# A nanobody against methylated-DNA--protein-cysteine methyltransferase

The target was methylated-DNA--protein-cysteine methyltransferase from Rhodospirillales.

Target sequence: MDTAEVTIDSPFGALLLRASDEAITRLTWLMEEDGALRHAPNASRPLERPNSPAHKLLAEATRQLEAYFEGTLRDFALPLAPAGTAFQRRVWHEMAKIPYGETMTYGQLADKSDSVARAVGGACGANPIPIIIPCHRVLGGGGKLGGFSGGLGPDSKRALLEHEGVLTPGFGF

Starting nanobody, numbered sequentially along the chain: QVQLQESGGGLVQAGGSLRLSCAASGSVGSKAYMTWYRQAPGKQREWVATMLPGGGTRYASSVEGRFTLSRDNAKNTVYLQMNSLKPEDTAVYYCNLHEGFDRYWGQGTQVTVSS

Co-folded model of the target and the binder:
Amino acid sequence: MDTAEVTIDSPFGALLLRASDEAITRLTWLMEEDGALRHAPNASRPLERPNSPAHKLLAEATRQLEAYFEGTLRDFALPLAPAGTAFQRRVWHEMAKIPYGETMTYGQLADKSDSVARAVGGACGANPIPIIIPCHRVLGGGGKLGGFSGGLGPDSKRALLEHEGVLTPGFGF
Amino acid sequence: QVQLQESGGGLVQAGGSLRLSCAASGSVGSKAYMTWYRQAPGKQREWVATMLPGGGTRYASSVEGRFTLSRDNAKNTVYLQMNSLKPEDTAVYYCNLHEGFDRYWGQGTQVTVSS
Repeated sequence: MDTAEVTIDSPFGALLLRASDEAITRLTWLMEEDGALRHAPNASRPLERPNSPAHKLLAEATRQLEAYFEGTLRDFALPLAPAGTAFQRRVWHEMAKIPYGETMTYGQLADKSDSVARAVGGACGANPIPIIIPCHRVLGGGGKLGGFSGGLGPDSKRALLEHEGVLTPGFGF
Repeated sequence: QVQLQESGGGLVQAGGSLRLSCAASGSVGSKAYMTWYRQAPGKQREWVATMLPGGGTRYASSVEGRFTLSRDNAKNTVYLQMNSLKPEDTAVYYCNLHEGFDRYWGQGTQVTVSS
């Protein structure tokens, strides 16, 4: 059960993080009603238990995300508990092994997950903790970008890949 | 495949001290969070303290200043030094290891603080 949340500013739009007392469970983009990214996050809401383990975990996750945005952190070290089916969690587990600045195709991820590309694509889109579980690092065949469920969709995926040096700014897809 | 073994529990008078140990065996990576929880009879499990992968420590306000985490990397063991013990510290203490998606629990060690 999630017991805390925090809003984080980022170059990719404002983000909402959620945690239980044991793990990070969700990361989402904050969107305006018209579908635009929110650029100025609201102040974090006071928590019922401000010294809770969930609150302390969100503080650590915030520190790591800020370091990632600054380019000084490439490998997250956080306890994760994304809600999903056993199959989805298996795919997310394999996805999390893809290193910063590297990519994998849906077919390659399917092989590692004992599945097929179509099923794996569905699991990638259902990822509840994007960025930290790096669904942006999974591409279609031939280097095609593929879909993305967070933020501005493919534009946000492209921005994350540019941040990691996979794509040069202005490189066409 | 990580197994956790707690030890060091026992009976102690109020004001006394105990040191709990949590020894981890198996493949423990460099990103593990190691946490102590406790559960008194009829109560919900309560967070006590966490050691982050980089060696940072976090404490519940009810134990801060009295309990101290430390680690022996050669033995893959985390210690909880419990000083100035109070009767309300009486509980079964559980060690937990959480690394990425993988979570492991020890079987617990009883701490009883008599008044």

All structures and binding outcomes here were computed predictions, and none was measured in an experiment.

## CDR3 and the target's E22 and L80 loops

The first design introduced R103K into the nanobody's CDR3, where the arginine formed a salt bridge with target E22. The mutation was predicted to strengthen binding, and this became the working design. Lysine made the same salt bridge, so the contacts did not explain the gain.

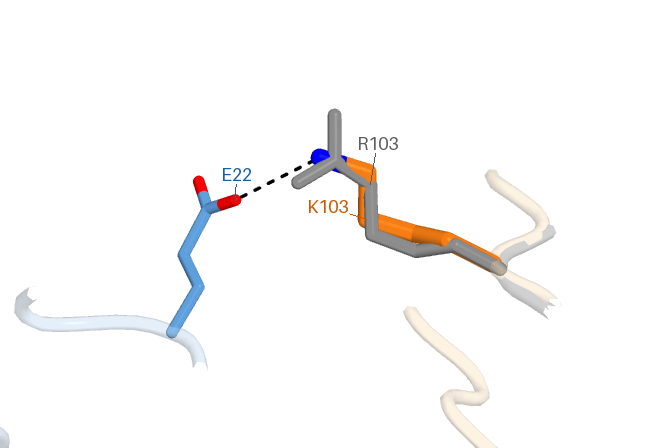
R103K beside target E22, with the old side chain in gray, the new one in orange and the target in blue. These views use one predicted model apiece and draw its polar contacts as dashes; the text follows the consensus of the predictions, so the two can differ.

Next came F101I. The nanobody's phenylalanine nestled among target L80, P82 and I133 and the helical residues W92, H93 and A96. Isoleucine was predicted to weaken binding severely, and the complex could no longer be modelled with confidence. A shorter, β-branched side chain probably could not fill this largely hydrophobic pocket.

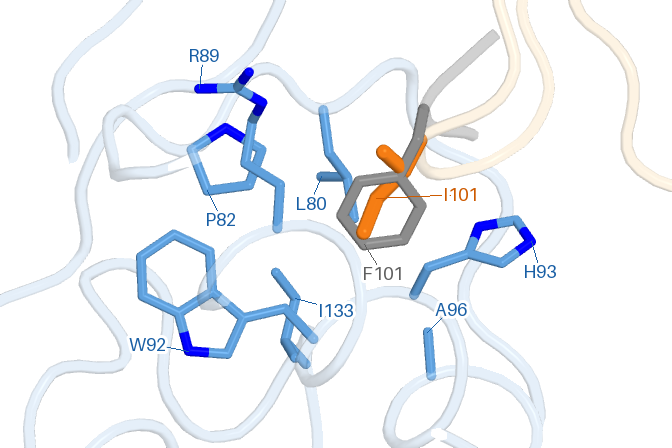
F101I among target L80, P82, R89, W92, H93, A96 and I133.

F101L replaced the same pocket-filling ring with leucine. This design was far inferior to the working design by the score, and its placement on the target was uncertain. Leucine has no β-branch, which suggested that the shared problem was the loss of a broad, flat ring.

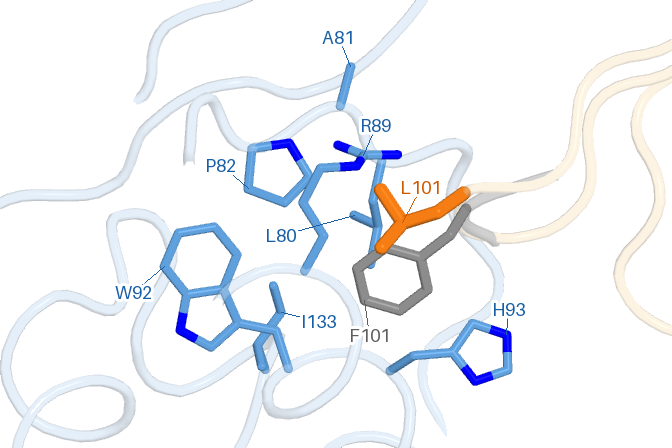
F101L laid onto the working design's pose, with target L80, A81, P82, R89, W92, H93 and I133.

F101Y added a hydroxyl to the ring that lay against target W92 and its neighbours. It was predicted to impair binding greatly, and no reliable binding geometry emerged. The pocket may have offered neither room nor a partner for a polar group at the ring's tip. F101 stayed.

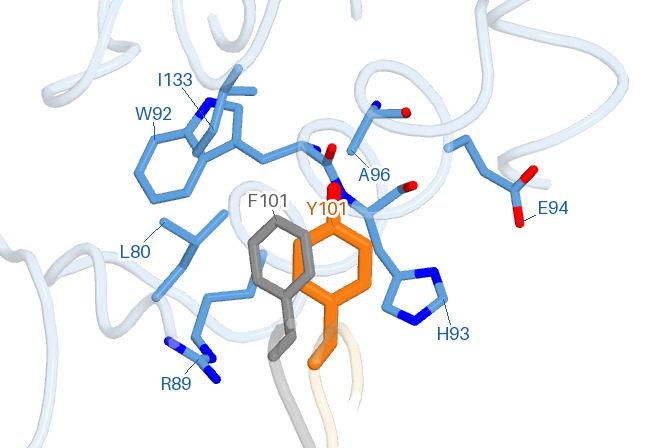
F101Y laid onto the working design's pose, with target L80, R89, W92, H93, E94, A96 and I133.

H98N changed a CDR3 histidine that rested on target P79 and hydrogen-bonded to the backbone of target L80. Predicted binding weakened sharply. Asparagine still touched P79, but its hydrogen bond went to the backbone of target E22. The shorter side chain apparently could not reproduce the link to L80, and the new bond did not compensate.

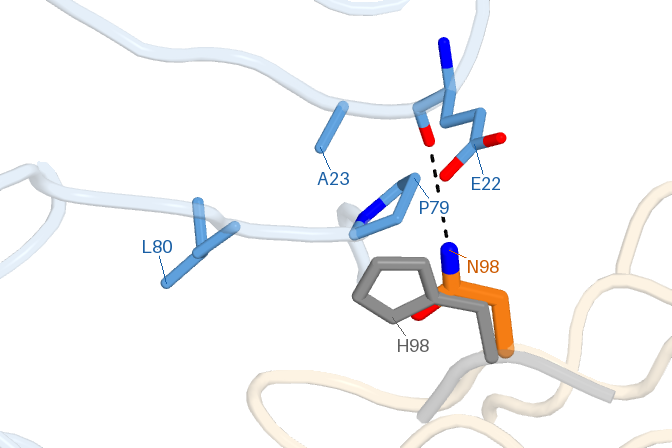
H98N with target E22, A23, P79 and L80.

## CDR1 and the target loop from D75 to P79

Y33W enlarged a CDR1 tyrosine that lay across target A77, L78 and P79 and hydrogen-bonded to the A77 backbone. The design was about level by the score, so Y33 was retained. Tryptophan kept the hydrogen bond and traded packing against A77 for contacts with target L57 and E60, while nanobody K31 added packing against target D75. The indole seemed an adequate substitute, being both a ring and a hydrogen-bond donor.

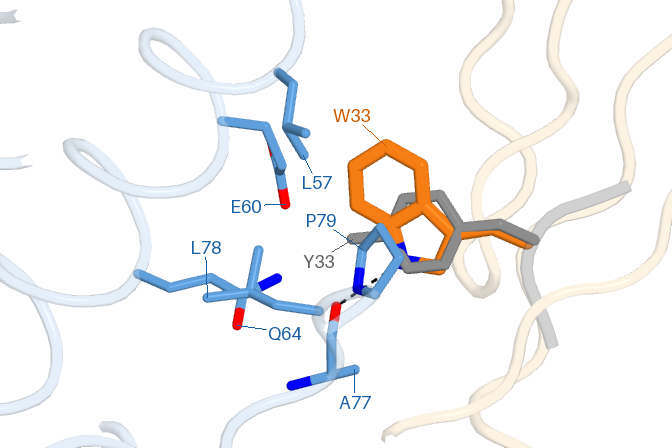
Y33W with target L57, E60, Q64, A77, L78 and P79.

Y33K put a flexible, charged chain where the tyrosine had covered target A77 to P79. It was predicted to impair binding severely, and the nanobody had no convincing docked position. Lysine can donate hydrogen bonds, but it presumably lacked the rigid face needed to sit on this loop.

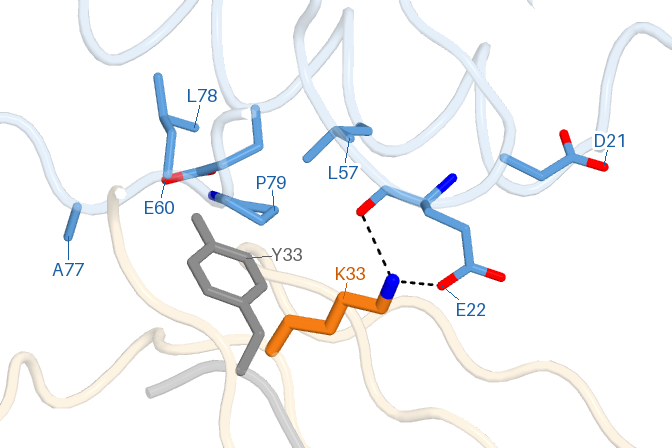
Y33K with target D21, E22, L57, E60, A77, L78 and P79.

Y33F removed only the hydroxyl through which the tyrosine bonded to the target's A77 backbone. This design was much inferior by the score. The ring still contacted A77, L78 and P79, and also reached target L57, but the hydrogen bond was gone. Taken together, the substitutions suggested that position 33 needed a ring and a donor in one side chain.

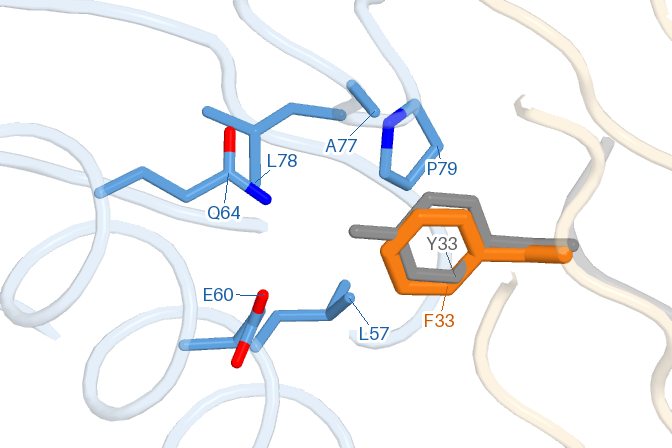
Y33F with target L57, E60, Q64, A77, L78 and P79.

K31G removed a CDR1 side chain that formed a salt bridge with target D75 and leaned on target A77. The mutation was predicted to weaken binding greatly. Glycine only grazed A77, and the nanobody shifted on the target. The lysine probably helped set the orientation, although added flexibility in CDR1 could also have contributed.

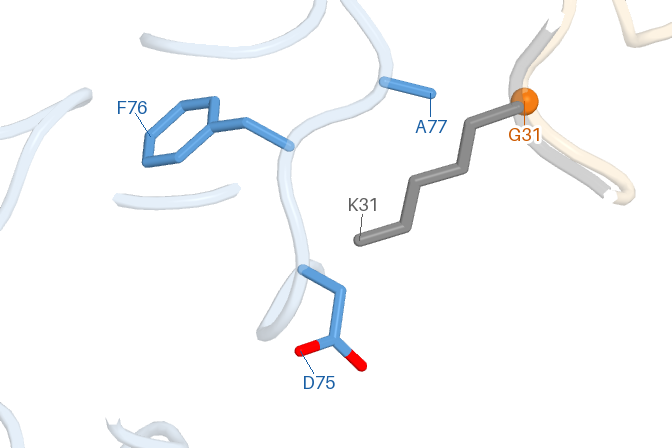
K31G beside target D75, F76 and A77.

## The CDR3 backbone at target L80

G100D added an acidic side chain where the nanobody's glycine made a main-chain hydrogen bond with the backbone of target L80. It was predicted to impair binding, and G100 was kept. The bond survived, and nanobody K31 even gained one to the backbone of target F76, so the contacts left the decline unexplained. One possibility was the cost of desolvating a carboxylate near hydrophobic residues.

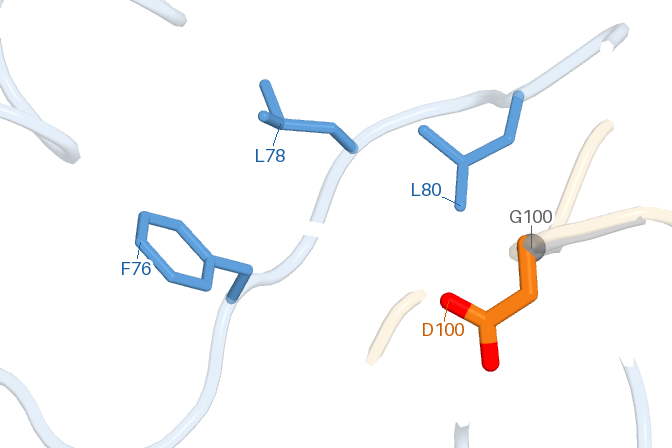
G100D with target F76, L78 and L80.

## CDR2 and the target helix at K56 and E60

R58E reversed a charge in CDR2. In the working design, the arginine lay against target K56 and formed a salt bridge with target E60. The mutation was predicted to improve binding and joined R103K in the working design. Glutamate kept the K56 contact and lost the bridge to E60. A negative charge may have been more comfortable beside the lysine, although no salt bridge between them appeared in this model.

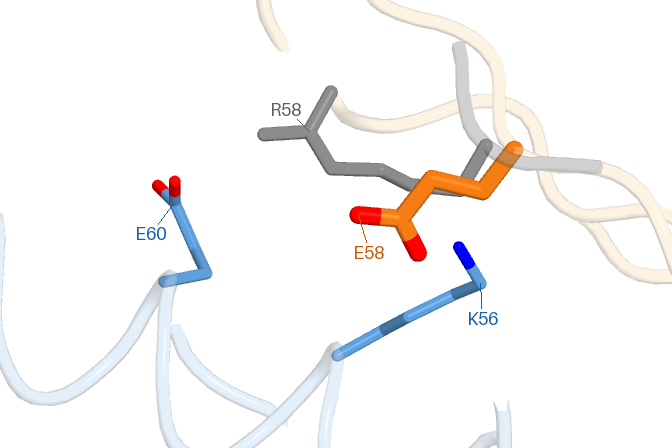
R58E beside target K56 and E60.

## CDR3 side chains facing target W92, P79 and E22

F101W placed a larger aromatic ring in the pocket where phenylalanine touched target L80, P82, W92, H93, A96 and I133. It was inferior to the updated working design by the score. Tryptophan kept these contacts except A96, and nanobody H98 lost its hydrogen bond to L80. The penalty was milder than for the other substitutions here, suggesting that the pocket could admit an indole, but that its bulk disturbed the neighbouring part of CDR3.

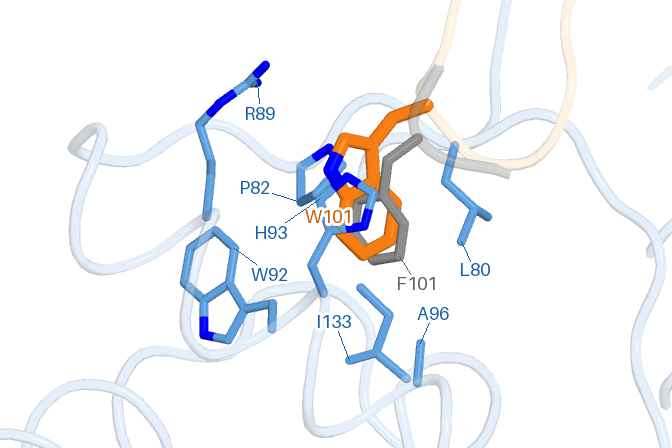
F101W among target L80, P82, R89, W92, H93, A96 and I133.

H98L substituted a nonpolar side chain for the histidine that touched target P79 and bonded to the L80 backbone. Predicted binding was greatly impaired. Leucine contacted target P79 and E22, but its side chain could make no hydrogen bond. As with asparagine, keeping the P79 contact was insufficient, which pointed to the L80 bond and perhaps the fit of the imidazole ring.

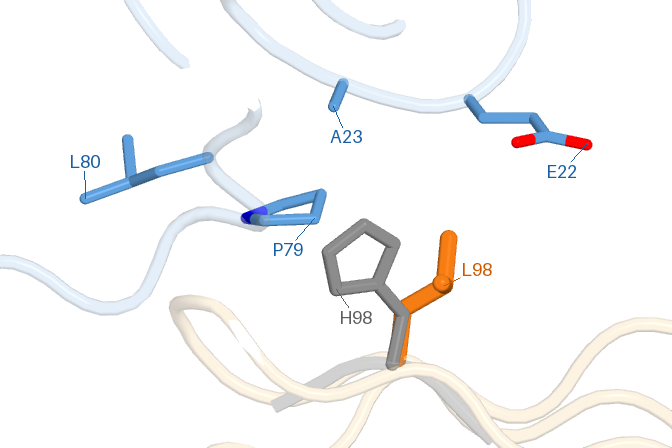
H98L with target E22, A23, P79 and L80.

K103V replaced the nanobody lysine that was paired with target E22. Predicted binding was essentially unchanged, and K103 stayed in the working design. Valine made no consistent contact with the target, so the salt bridge seemed to contribute little. The earlier gain from R103K may therefore have owed more to removing arginine than to adding lysine.

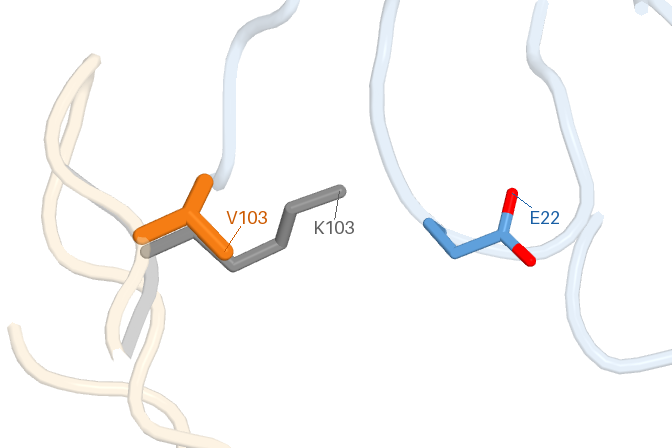
K103V beside target E22.

## CDR1 at target D75

K31Y put a neutral aromatic residue in place of the lysine that paired with target D75 and touched target A77. The design was far inferior by the score. Tyrosine still met A77, but the salt bridge vanished and the nanobody moved. Its Y33 lost the hydrogen bond to A77 and its packing against target A77 and L78.

New contacts formed along the helix: nanobody L52 met target K56, nanobody P53 met target E60, and nanobody E58 made a salt bridge with K56. These did not offset the losses. Because both glycine and tyrosine displaced the nanobody, the pairing of K31 with D75 probably held CDR1 in register.

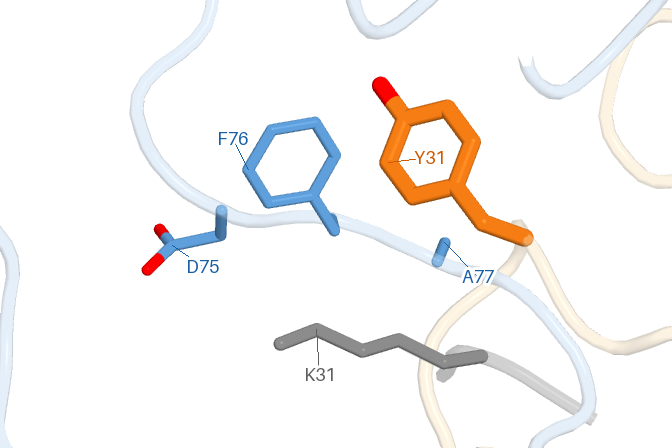
K31Y beside target D75, F76 and A77.

## The whole interface

The best design carried R103K and R58E. It was far superior to the starting nanobody by the score, and its interface was predicted with confidence.

Final sequence: QVQLQESGGGLVQAGGSLRLSCAASGSVGSKAYMTWYRQAPGKQREWVATMLPGGGTEYASSVEGRFTLSRDNAKNTVYLQMNSLKPEDTAVYYCNLHEGFDKYWGQGTQVTVSS

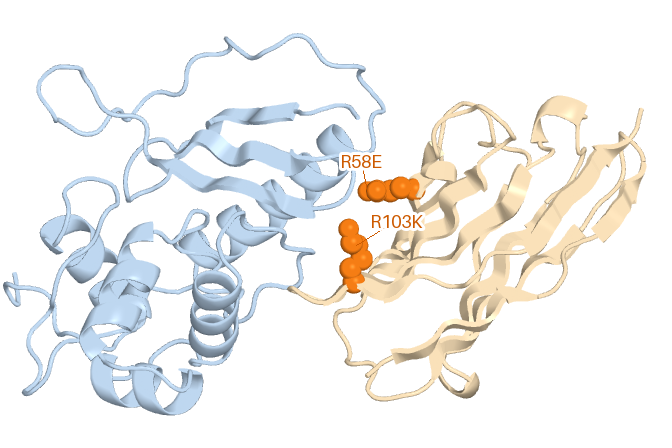
The final complex, with the target in pale blue, the nanobody in pale orange and the mutated side chains E58 and K103 as orange spheres.

The predictions favored a binder that gripped the target loop from D75 to L80 and filled the adjoining pocket at W92. On the nanobody, that meant phenylalanine at 101, histidine at 98 and glycine at 100, the latter two bonding to the target's L80 backbone. It also meant an aromatic hydrogen-bond donor at 33, either tyrosine or tryptophan, and lysine at 31 to pair with target D75. Glutamate was preferred to arginine at 58, while 103 accepted lysine or valine.

The changes to avoid were aliphatic, hydroxylated or larger side chains at 101, aspartate at 100, and any that sacrificed the polar contacts of 31, 33 or 98, even in exchange for new contacts elsewhere.